Biochemist: The target is a bacterial protein N-acetyltransferase of the RimJ/RimL family.

Target sequence: MRSARRGDLRPATPAEAPDGARGQCGEAKPAERALAIEAPESNTNEPLQAAVGVRLDTPRLRLRPHSVEDFEALATLWADPAVTRFIGGRPATREESWGRLLRYAGLWRLLGFGYWAVEDRETGAYLGDVGFADFHRPLDPAPPALPEMGWVLSPAVHGKGLATEAAAAALAWLGRDCFCMIDPAHAGSLRVAAKLGFVQVGVPRYRDGVTTLLIRRH

Starting minibinder sequence: MPSDEELRAFLERELADDDDDDESSIFGILRRGEPRSEEERRRLEMLEAAFEQYGLGSPADVFVAQ

Co-folded model of the target and the binder:
């Protein structure tokens, strides 16, 4: 029996990419077109149904999946030096922000948790992002094997407790332990972490410096 | 049950960052686990109502982690 699981059978490649599709050269050739083979990721009956993240509401906010329409607002946010002063140290380029958008959405499909776009419920305005990830951070010592939480909102809405409100909804959804890492000089984020029950457990090495590592036990 | 407008105003007052009176804040009340006055009880009840109305579970489970 030649049980070749058959590597050769499957058309090794779909080499016919550019044929009659010439006309729709798609000024809109986002990556989705290439791989949307129809894996409705939640069709596995995953209890998480988290392939794209669920919508969460709070009195002032809506946490929702990202879409490509968020790109310009996200790119504007991450180009702001006030946002990146403690995260990366320099403004992000548009290319980097496009990658961030795709990464935020892709986490859901691959990990079962991810990031939400944070939206003002009254105006519909994009305010920033909150969520959970595994970014394979090069921390020394290594971080705990838990989701990493992050939050970034527009400086225009700071001081109103909105980061705390968004993060509270995300934590209620997560329902398990997580960690975050925050630049020791970022007093605002450290206050938000303290309000959410994070406790500092170390200051590991990270790249060329150190970071504050905090754990929240559910 | 409080209206959405009442809950929005409440959360803006209670969750804003700039008050250093940690013991009297909603977070201090939650850490103690019991209110010391009728005002504190009412504030805690309002927070619990917001969480229940929006399906967010218990505020203590969210803000008072181990």
């Amino acid at each position: 029996m030649r049980s070749a699981r058959r590597g050769d059978l499957r058309p090794a490649t779909p080499a016919e990419a550019p044929d009659g599709a010439r006309g729709q050269c798609g000024e809109a050739k986002p990556a989705e077109r290439a791989l949307a083979i129809e894996a409705p990721e939640s069709n596995t009956n995953e209890p998480l149904q988290a392939a794209v993240g669920v919508r969460l509401d709070t009195p002032r906010l809506r946490l929702r999946p990202h879409s490509v329409e968020d790109f310009e607002a996200l790119a504007t946010l991450w180009a702001d030096p006030a946002v990146t002063r403690f995260i990366g140290g320099r403004p992000a380029t548009r290319e980097e922000s496009w990658g961030r958008l795709l990464r935020y959405a892709g986490l859901w499909r691959l990990l079962g948790f991810g990031y939400w776009a944070v939206e003002d419920r009254e105006t519909g305005a994009y305010l920033g992002d909150v969520g959970f990830a595994d970014f394979h951070r090069p921390l020394d010592p290594a971080p705990p094997a838990l989701p990493e939480m992050g939050w970034v909102l527009s400086p225009a809405v700071h001081g109103k407790g909105l980061a705390t409100e968004a993060a509270a909804a995300a934590l209620a959804w997560l329902g398990r332990d997580c960690f975050c890492m925050i630049d020791p000089a970022h007093a605002g984020s450290l206050r938000v972490a303290a309000k959410l029950g994070f406790v500092q457990v170390g200051v590991p090495r990270y790249r060329d410096g150190v970071t504050t590592l905090l754990i929240r036990r559910h | 049950m409080p209206s959405d407008e009442e809950l929005r105003a409440f959360l803006e007052r209670e969750l804003a960052d700039d008050d250093d009176d940690d013991e009297s804040s909603i977070f201090g009340i939650l850490r103690r686990g019991e209110p010391r006055s009728e005002e504190e009880r009412r504030r805690l009840e309002m927070l619990e109502a917001a969480f229940e109305q929006y399906g967010l579970g218990s505020p203590a489970d969210v803000f008072v982690a181990q």

However plausible, the structures and binding effects here are computed, not measured.

Does the binder substitution p.Arg8Pro favour or disfavour binding?

Structural biologist: It is predicted to do neither, so the starting design remains the baseline. In the binder's first helix, Arg8 forms a salt bridge with target Glu122 and a hydrogen bond to the Pro59 backbone. Proline keeps only a contact with target Arg60, which suggests those polar links are dispensable.

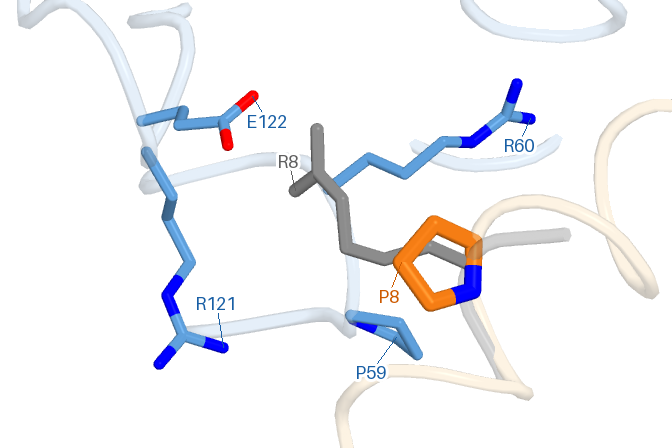
Binder p.Arg8Pro, with the old side chain gray, the new one orange, and target Pro59, Arg60 and Glu122 blue. Only one of the repeated predictions is pictured each time, with dashes for its possible hydrogen bonds; a bond that most other predictions lack is treated as absent in the text.

Biochemist: Could p.Leu56Met boost affinity for the target?

Structural biologist: Yes, predicted binding improves, and this candidate becomes the baseline. The binder's loop leucine touches only target Ala169, whereas methionine also reaches Thr58 and Ala168. Its longer, flexible side chain probably fits better over these small residues, though contacts shift elsewhere too.

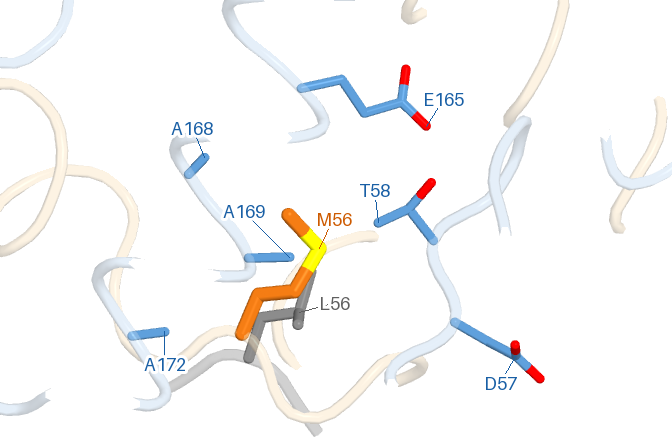
Binder p.Leu56Met beside target Thr58, Ala168 and Ala169.

Biochemist: How do p.Leu7Glu and p.Asp18Tyr together affect the favourability of binding?

Structural biologist: It is essentially unaffected in the prediction, and neither is kept. In the binder's first helix, glutamate rests against target Pro59 as leucine does. Binder loop position 18 merely trades a glancing contact with target Lys195 for one with Arg191.

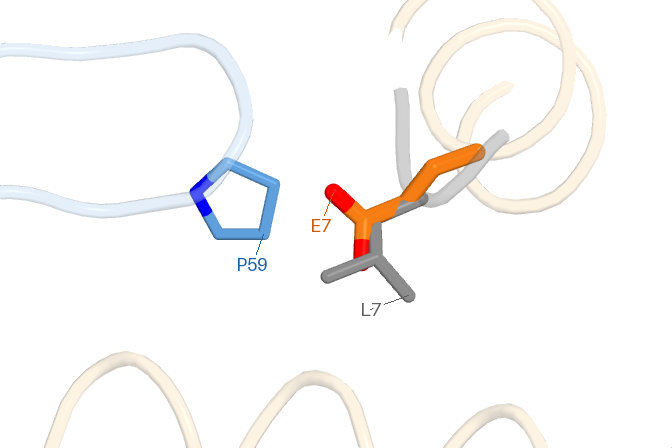
Binder p.Leu7Glu beside target Pro59.

Biochemist: What is your best estimate for p.Val62Tyr: does it strengthen, weaken or preserve binding?

Structural biologist: It weakens it greatly, by this estimate. Val62, in the binder's fourth helix, sits against target Ala168. Tyrosine also reaches target Ala169 and Ala172, but binder Phe51 loses its contact with target Ala168. The bulky ring may disturb neighbouring packing despite touching more residues itself.

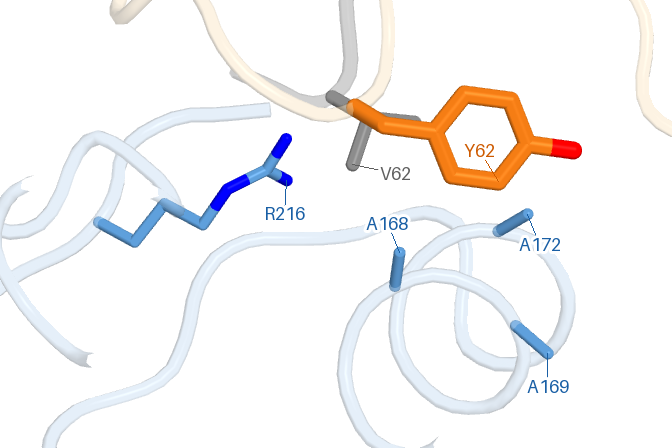
Binder p.Val62Tyr with target Ala168, Ala169, Ala172 and Arg216.

Biochemist: Does the candidate with p.Asp18Tyr and p.Phe27Leu bind more tightly than the baseline?

Structural biologist: No, less tightly, as modelled. Binder Tyr18 gains a backbone hydrogen bond to target Arg191, while binder Asp17 loses its salt bridge to that arginine. In the binder's second helix, Leu27 touches target Lys195 as phenylalanine does. This pair alone cannot show which substitution is responsible.

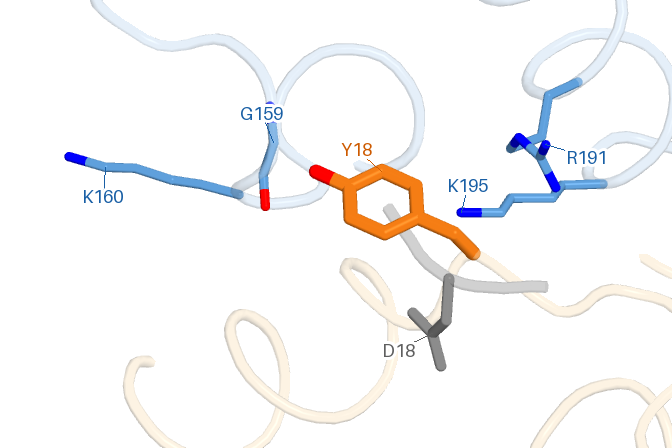
Binder p.Asp18Tyr near target Arg191 and Lys195.

Biochemist: Tell me plainly whether p.Leu15His helps or harms binding.

Structural biologist: It harms predicted binding badly. Leu15, in the binder's first helix, lies against target Gly161 and Glu165. Histidine meets Lys160 and Gly161 instead, and binder Asp17 loses its salt bridges. A polar ring probably fits this surface less well than an aliphatic side chain.

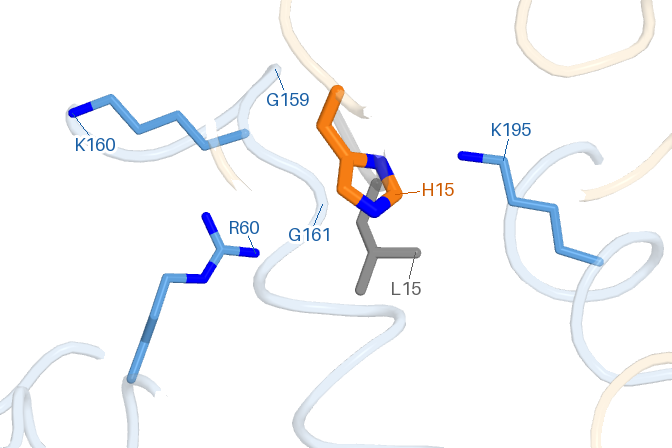
Binder p.Leu15His near target Lys160 and Gly161, with the old binder laid onto the new pose.

Biochemist: Does p.Ala65Pro favour or disfavour binding?

Structural biologist: It favours binding in the prediction and joins the baseline. Alanine in the binder's tail touches target Gly197. Proline adds Arg216 and His218, and binder Gln66 regains a backbone hydrogen bond with target Arg217. The ring plausibly supplies packing surface while holding the tail in a suitable shape.

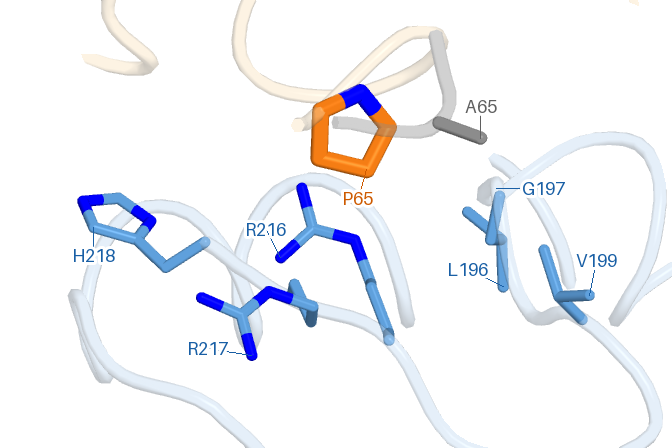
Binder p.Ala65Pro with target Gly197, Arg216, Arg217 and His218.

Biochemist: Could p.Phe63Val boost affinity?

Structural biologist: No, it is expected to reduce it sharply. Phe63, in the binder's fourth helix, nestles among target Thr164, Ala168 and Leu196. Valine only grazes that region and is probably too short to fill the largely nonpolar space.

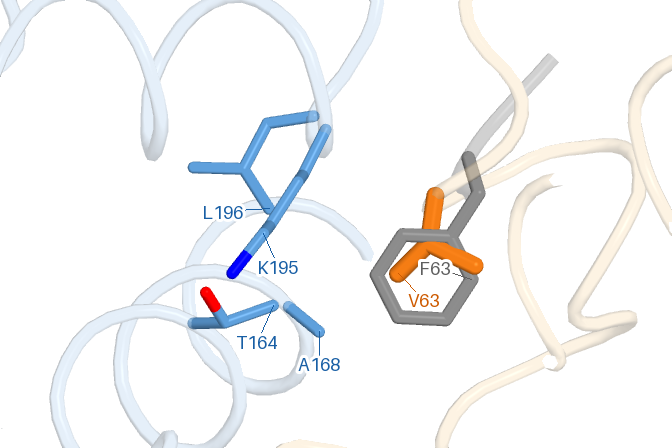
Binder p.Phe63Val with target Thr164, Ala168 and Leu196.

Biochemist: How does p.Glu5Ala affect the thermodynamic favourability of binding?

Structural biologist: It is computed to stay about level, so the baseline stands. Neither side chain at this position in the binder's first helix makes lasting contact with the target.

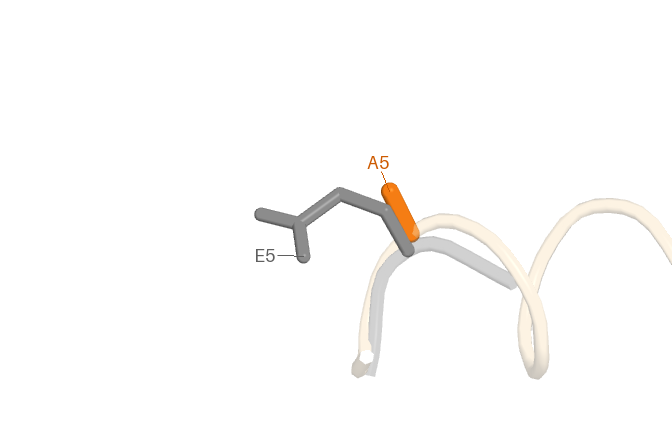
Binder p.Glu5Ala, with no target residue close enough to draw.

Biochemist: Would you estimate that p.Val62Asn strengthens, weakens or preserves binding?

Structural biologist: It weakens it, by this estimate. Asparagine keeps valine's contact with target Ala168 and its backbone hydrogen bond to Arg216, but the binder's tail loses contacts with target Arg216 and Arg217. A polar amide may be costly to bury here. Together with the tyrosine result, this suggests a preference for something compact and nonpolar.

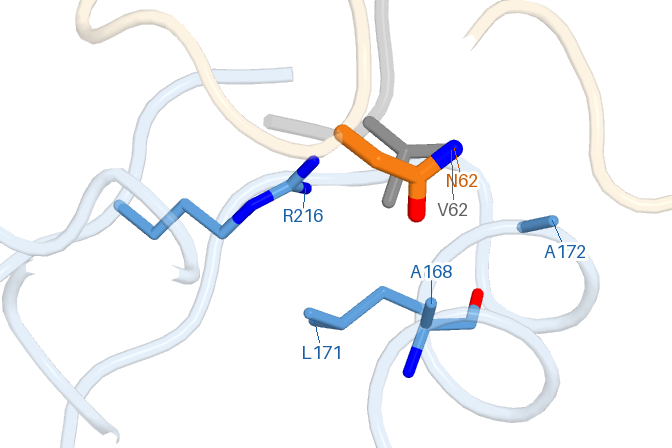
Binder p.Val62Asn with target Ala168, Leu171, Ala172 and Arg216.

Biochemist: Does the candidate with p.Leu15Asn and p.Pro65Glu bind more tightly than the baseline?

Structural biologist: No, far less tightly in the prediction, and the binder shifts on the target. Binder Asn15 exchanges target Glu165 for Lys160 and loses a backbone hydrogen bond to Lys195. Binder Glu65 leaves proline's partners for target Val199. Either polar replacement could account for the loss.

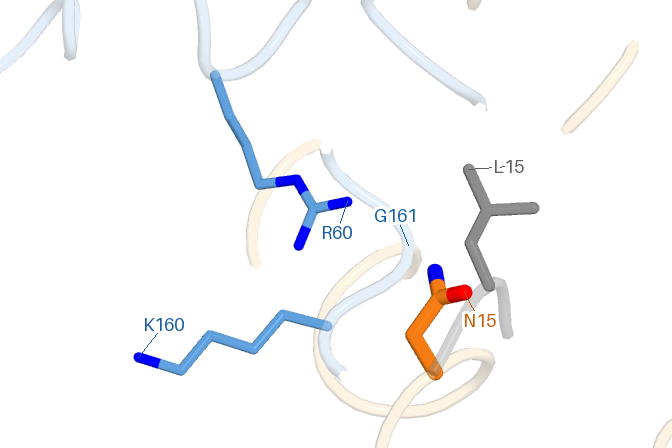
Binder p.Leu15Asn near target Lys160 and Gly161, with the old binder laid onto the new pose.

Biochemist: Plainly, does p.Leu11Tyr help or harm?

Structural biologist: Neither, really, as modelled, so it is not kept. In the binder's first helix, tyrosine retains leucine's contacts with target Pro59 and Glu165 and adds Arg60. Nearby contacts come and go, and there seems to be room for a ring without any net benefit.

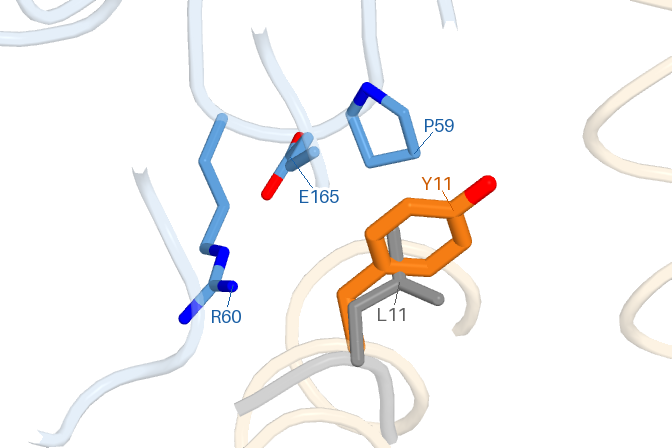
Binder p.Leu11Tyr with target Pro59, Arg60 and Glu165.

Biochemist: Comment on whether p.Pro65Gly favours or disfavours binding.

Structural biologist: It strongly disfavours predicted binding. Proline's contacts with target Gly197, Arg216 and His218 vanish, leaving glycine just brushing Arg217. Lost packing and a floppier tail probably both contribute.

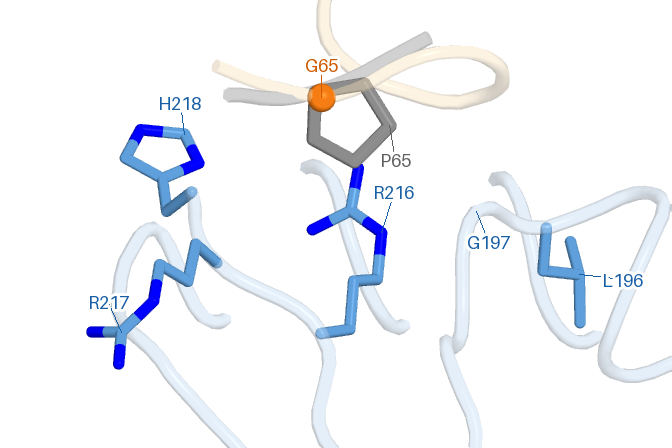
Binder p.Pro65Gly with target Gly197, Arg216, Arg217 and His218.

Biochemist: Could p.Arg8Ala with p.Phe27Thr boost affinity?

Structural biologist: No, the pair is predicted to reduce it. Binder Ala8 gives up the salt bridge to target Glu122. Binder Thr27 loses target Thr164 and scarcely reaches Lys195. Since position 8 tolerates proline, the missing aromatic ring is the likelier cause, though this candidate does not isolate it.

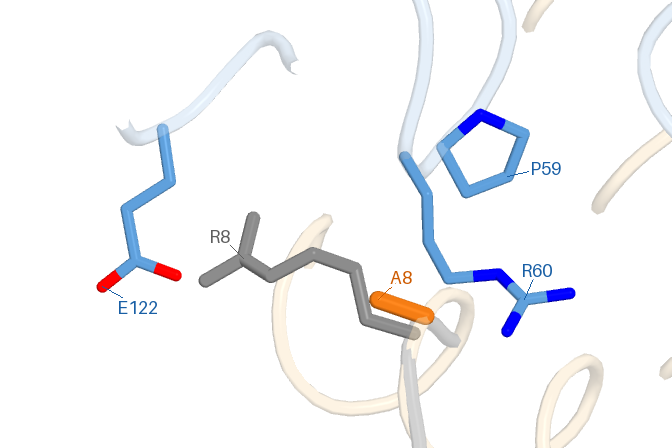
Binder p.Arg8Ala with target Pro59, Arg60 and Glu122.

Biochemist: What happens to the favourability of binding with p.Asp61Pro and p.Phe63Met?

Structural biologist: It goes down steeply in the prediction. In the binder's fourth helix, Pro61 preserves aspartate's backbone hydrogen bond to target Arg216, but binder Met63 loses the close fit against target Thr164, Ala168 and Leu196. That echoes valine at position 63, although proline may carry its own cost.

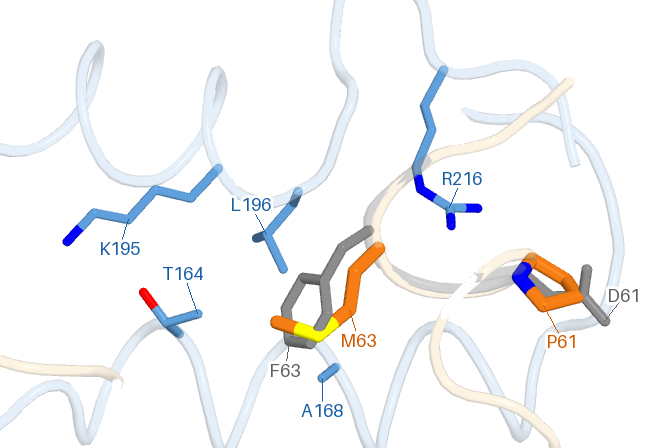
Binder p.Phe63Met and p.Asp61Pro with target Thr164, Ala168, Leu196 and Arg216.

Biochemist: By your best estimate, do p.Asp17Ala and p.Asp20Val strengthen, weaken or preserve binding?

Structural biologist: They strengthen it, by this estimate, and both enter the baseline. In the loop after the binder's first helix, position 17 trades a salt bridge with target Lys195 for a backbone hydrogen bond. Position 20 goes from skimming target Arg191 to resting against Ala194 and Lys195. Nonpolar contact, perhaps along lysine's carbon chain, may outweigh the lost charge pairing, but neither substitution can be credited alone.

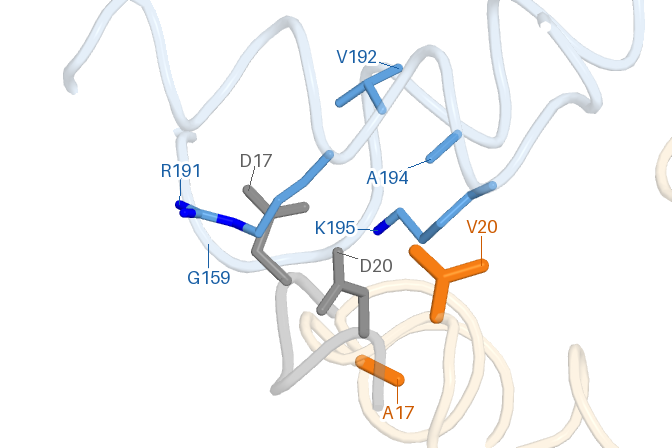
Binder p.Asp20Val and p.Asp17Ala with target Arg191, Ala194 and Lys195.

Biochemist: Does the candidate with p.Phe27Leu alone bind more tightly than the baseline?

Structural biologist: No, it is predicted to bind less tightly. Both side chains touch target Lys195, so the direct contacts explain little. Binder Phe63 loses target Ala168, hinting that the ring at position 27 supports nearby packing. This substitution may also explain the decline seen when it accompanies p.Asp18Tyr.

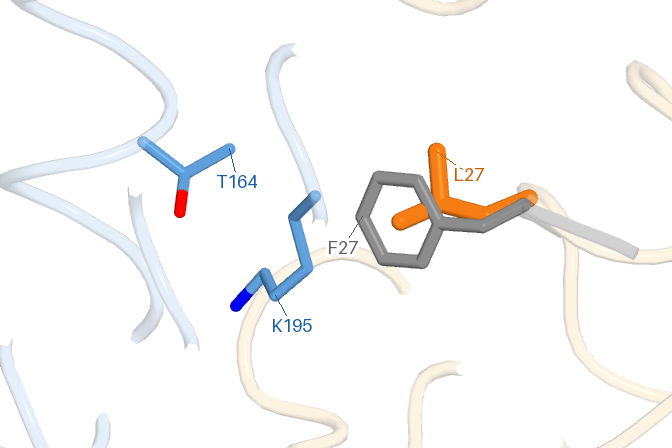
Binder p.Phe27Leu with target Thr164 and Lys195.

Biochemist: Tell me plainly whether p.Phe51Arg helps or harms.

Structural biologist: It harms modelled binding severely. Phe51, in the binder's third helix, touches target Ala168, whereas arginine finds no stable partner. Binder Met56 and Phe63 also lose target contacts, suggesting that the charge disrupts a hydrophobic cluster.

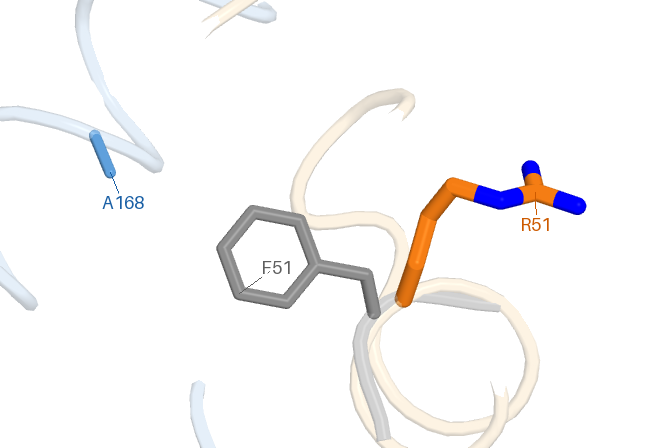
Binder p.Phe51Arg beside target Ala168.

Biochemist: Which design comes out best overall?

Structural biologist: The one carrying p.Leu56Met, p.Ala65Pro, p.Asp17Ala and p.Asp20Val. It is predicted to bind far better than the start, with a confidently modelled interface.

Final sequence: MPSDEELRAFLERELAADDVDDESSIFGILRRGEPRSEEERRRLEMLEAAFEQYGMGSPADVFVPQ

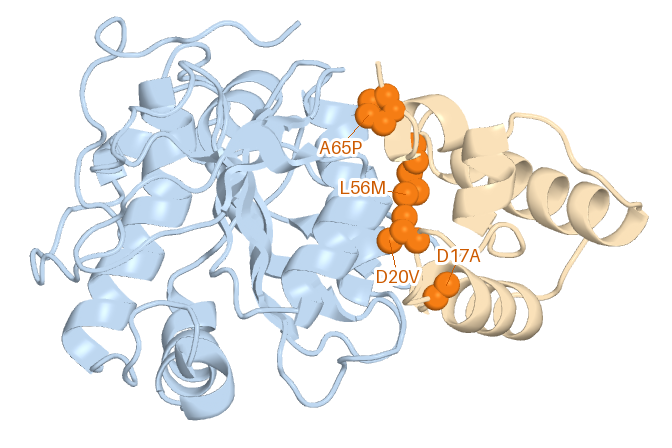
The final complex, with the target pale blue, the binder pale orange and side chains that differ from the start as orange spheres.

Biochemist: What does this target want from a binder?

Structural biologist: The predictions favour well-fitted nonpolar packing around target Thr164, Ala168, Ala169 and Leu196. On the binder, that means aromatic Phe51 and Phe63, flexible Met56 and compact Val62. They also favour binder Leu15 against target Gly161 and Glu165, binder Phe27 and the Ala17 and Val20 pair around target Lys195, and a rigid binder Pro65 beside the backbone hydrogen bonds to target Arg216 and Arg217.

They argue against polar or charged replacements at binder positions 15, 51 and 62, a bulky ring at 62, removing the rings at 27 and 63, and glycine at 65. Binder positions 5, 7, 8, 11 and 18 appear more forgiving, at least for the substitutions considered.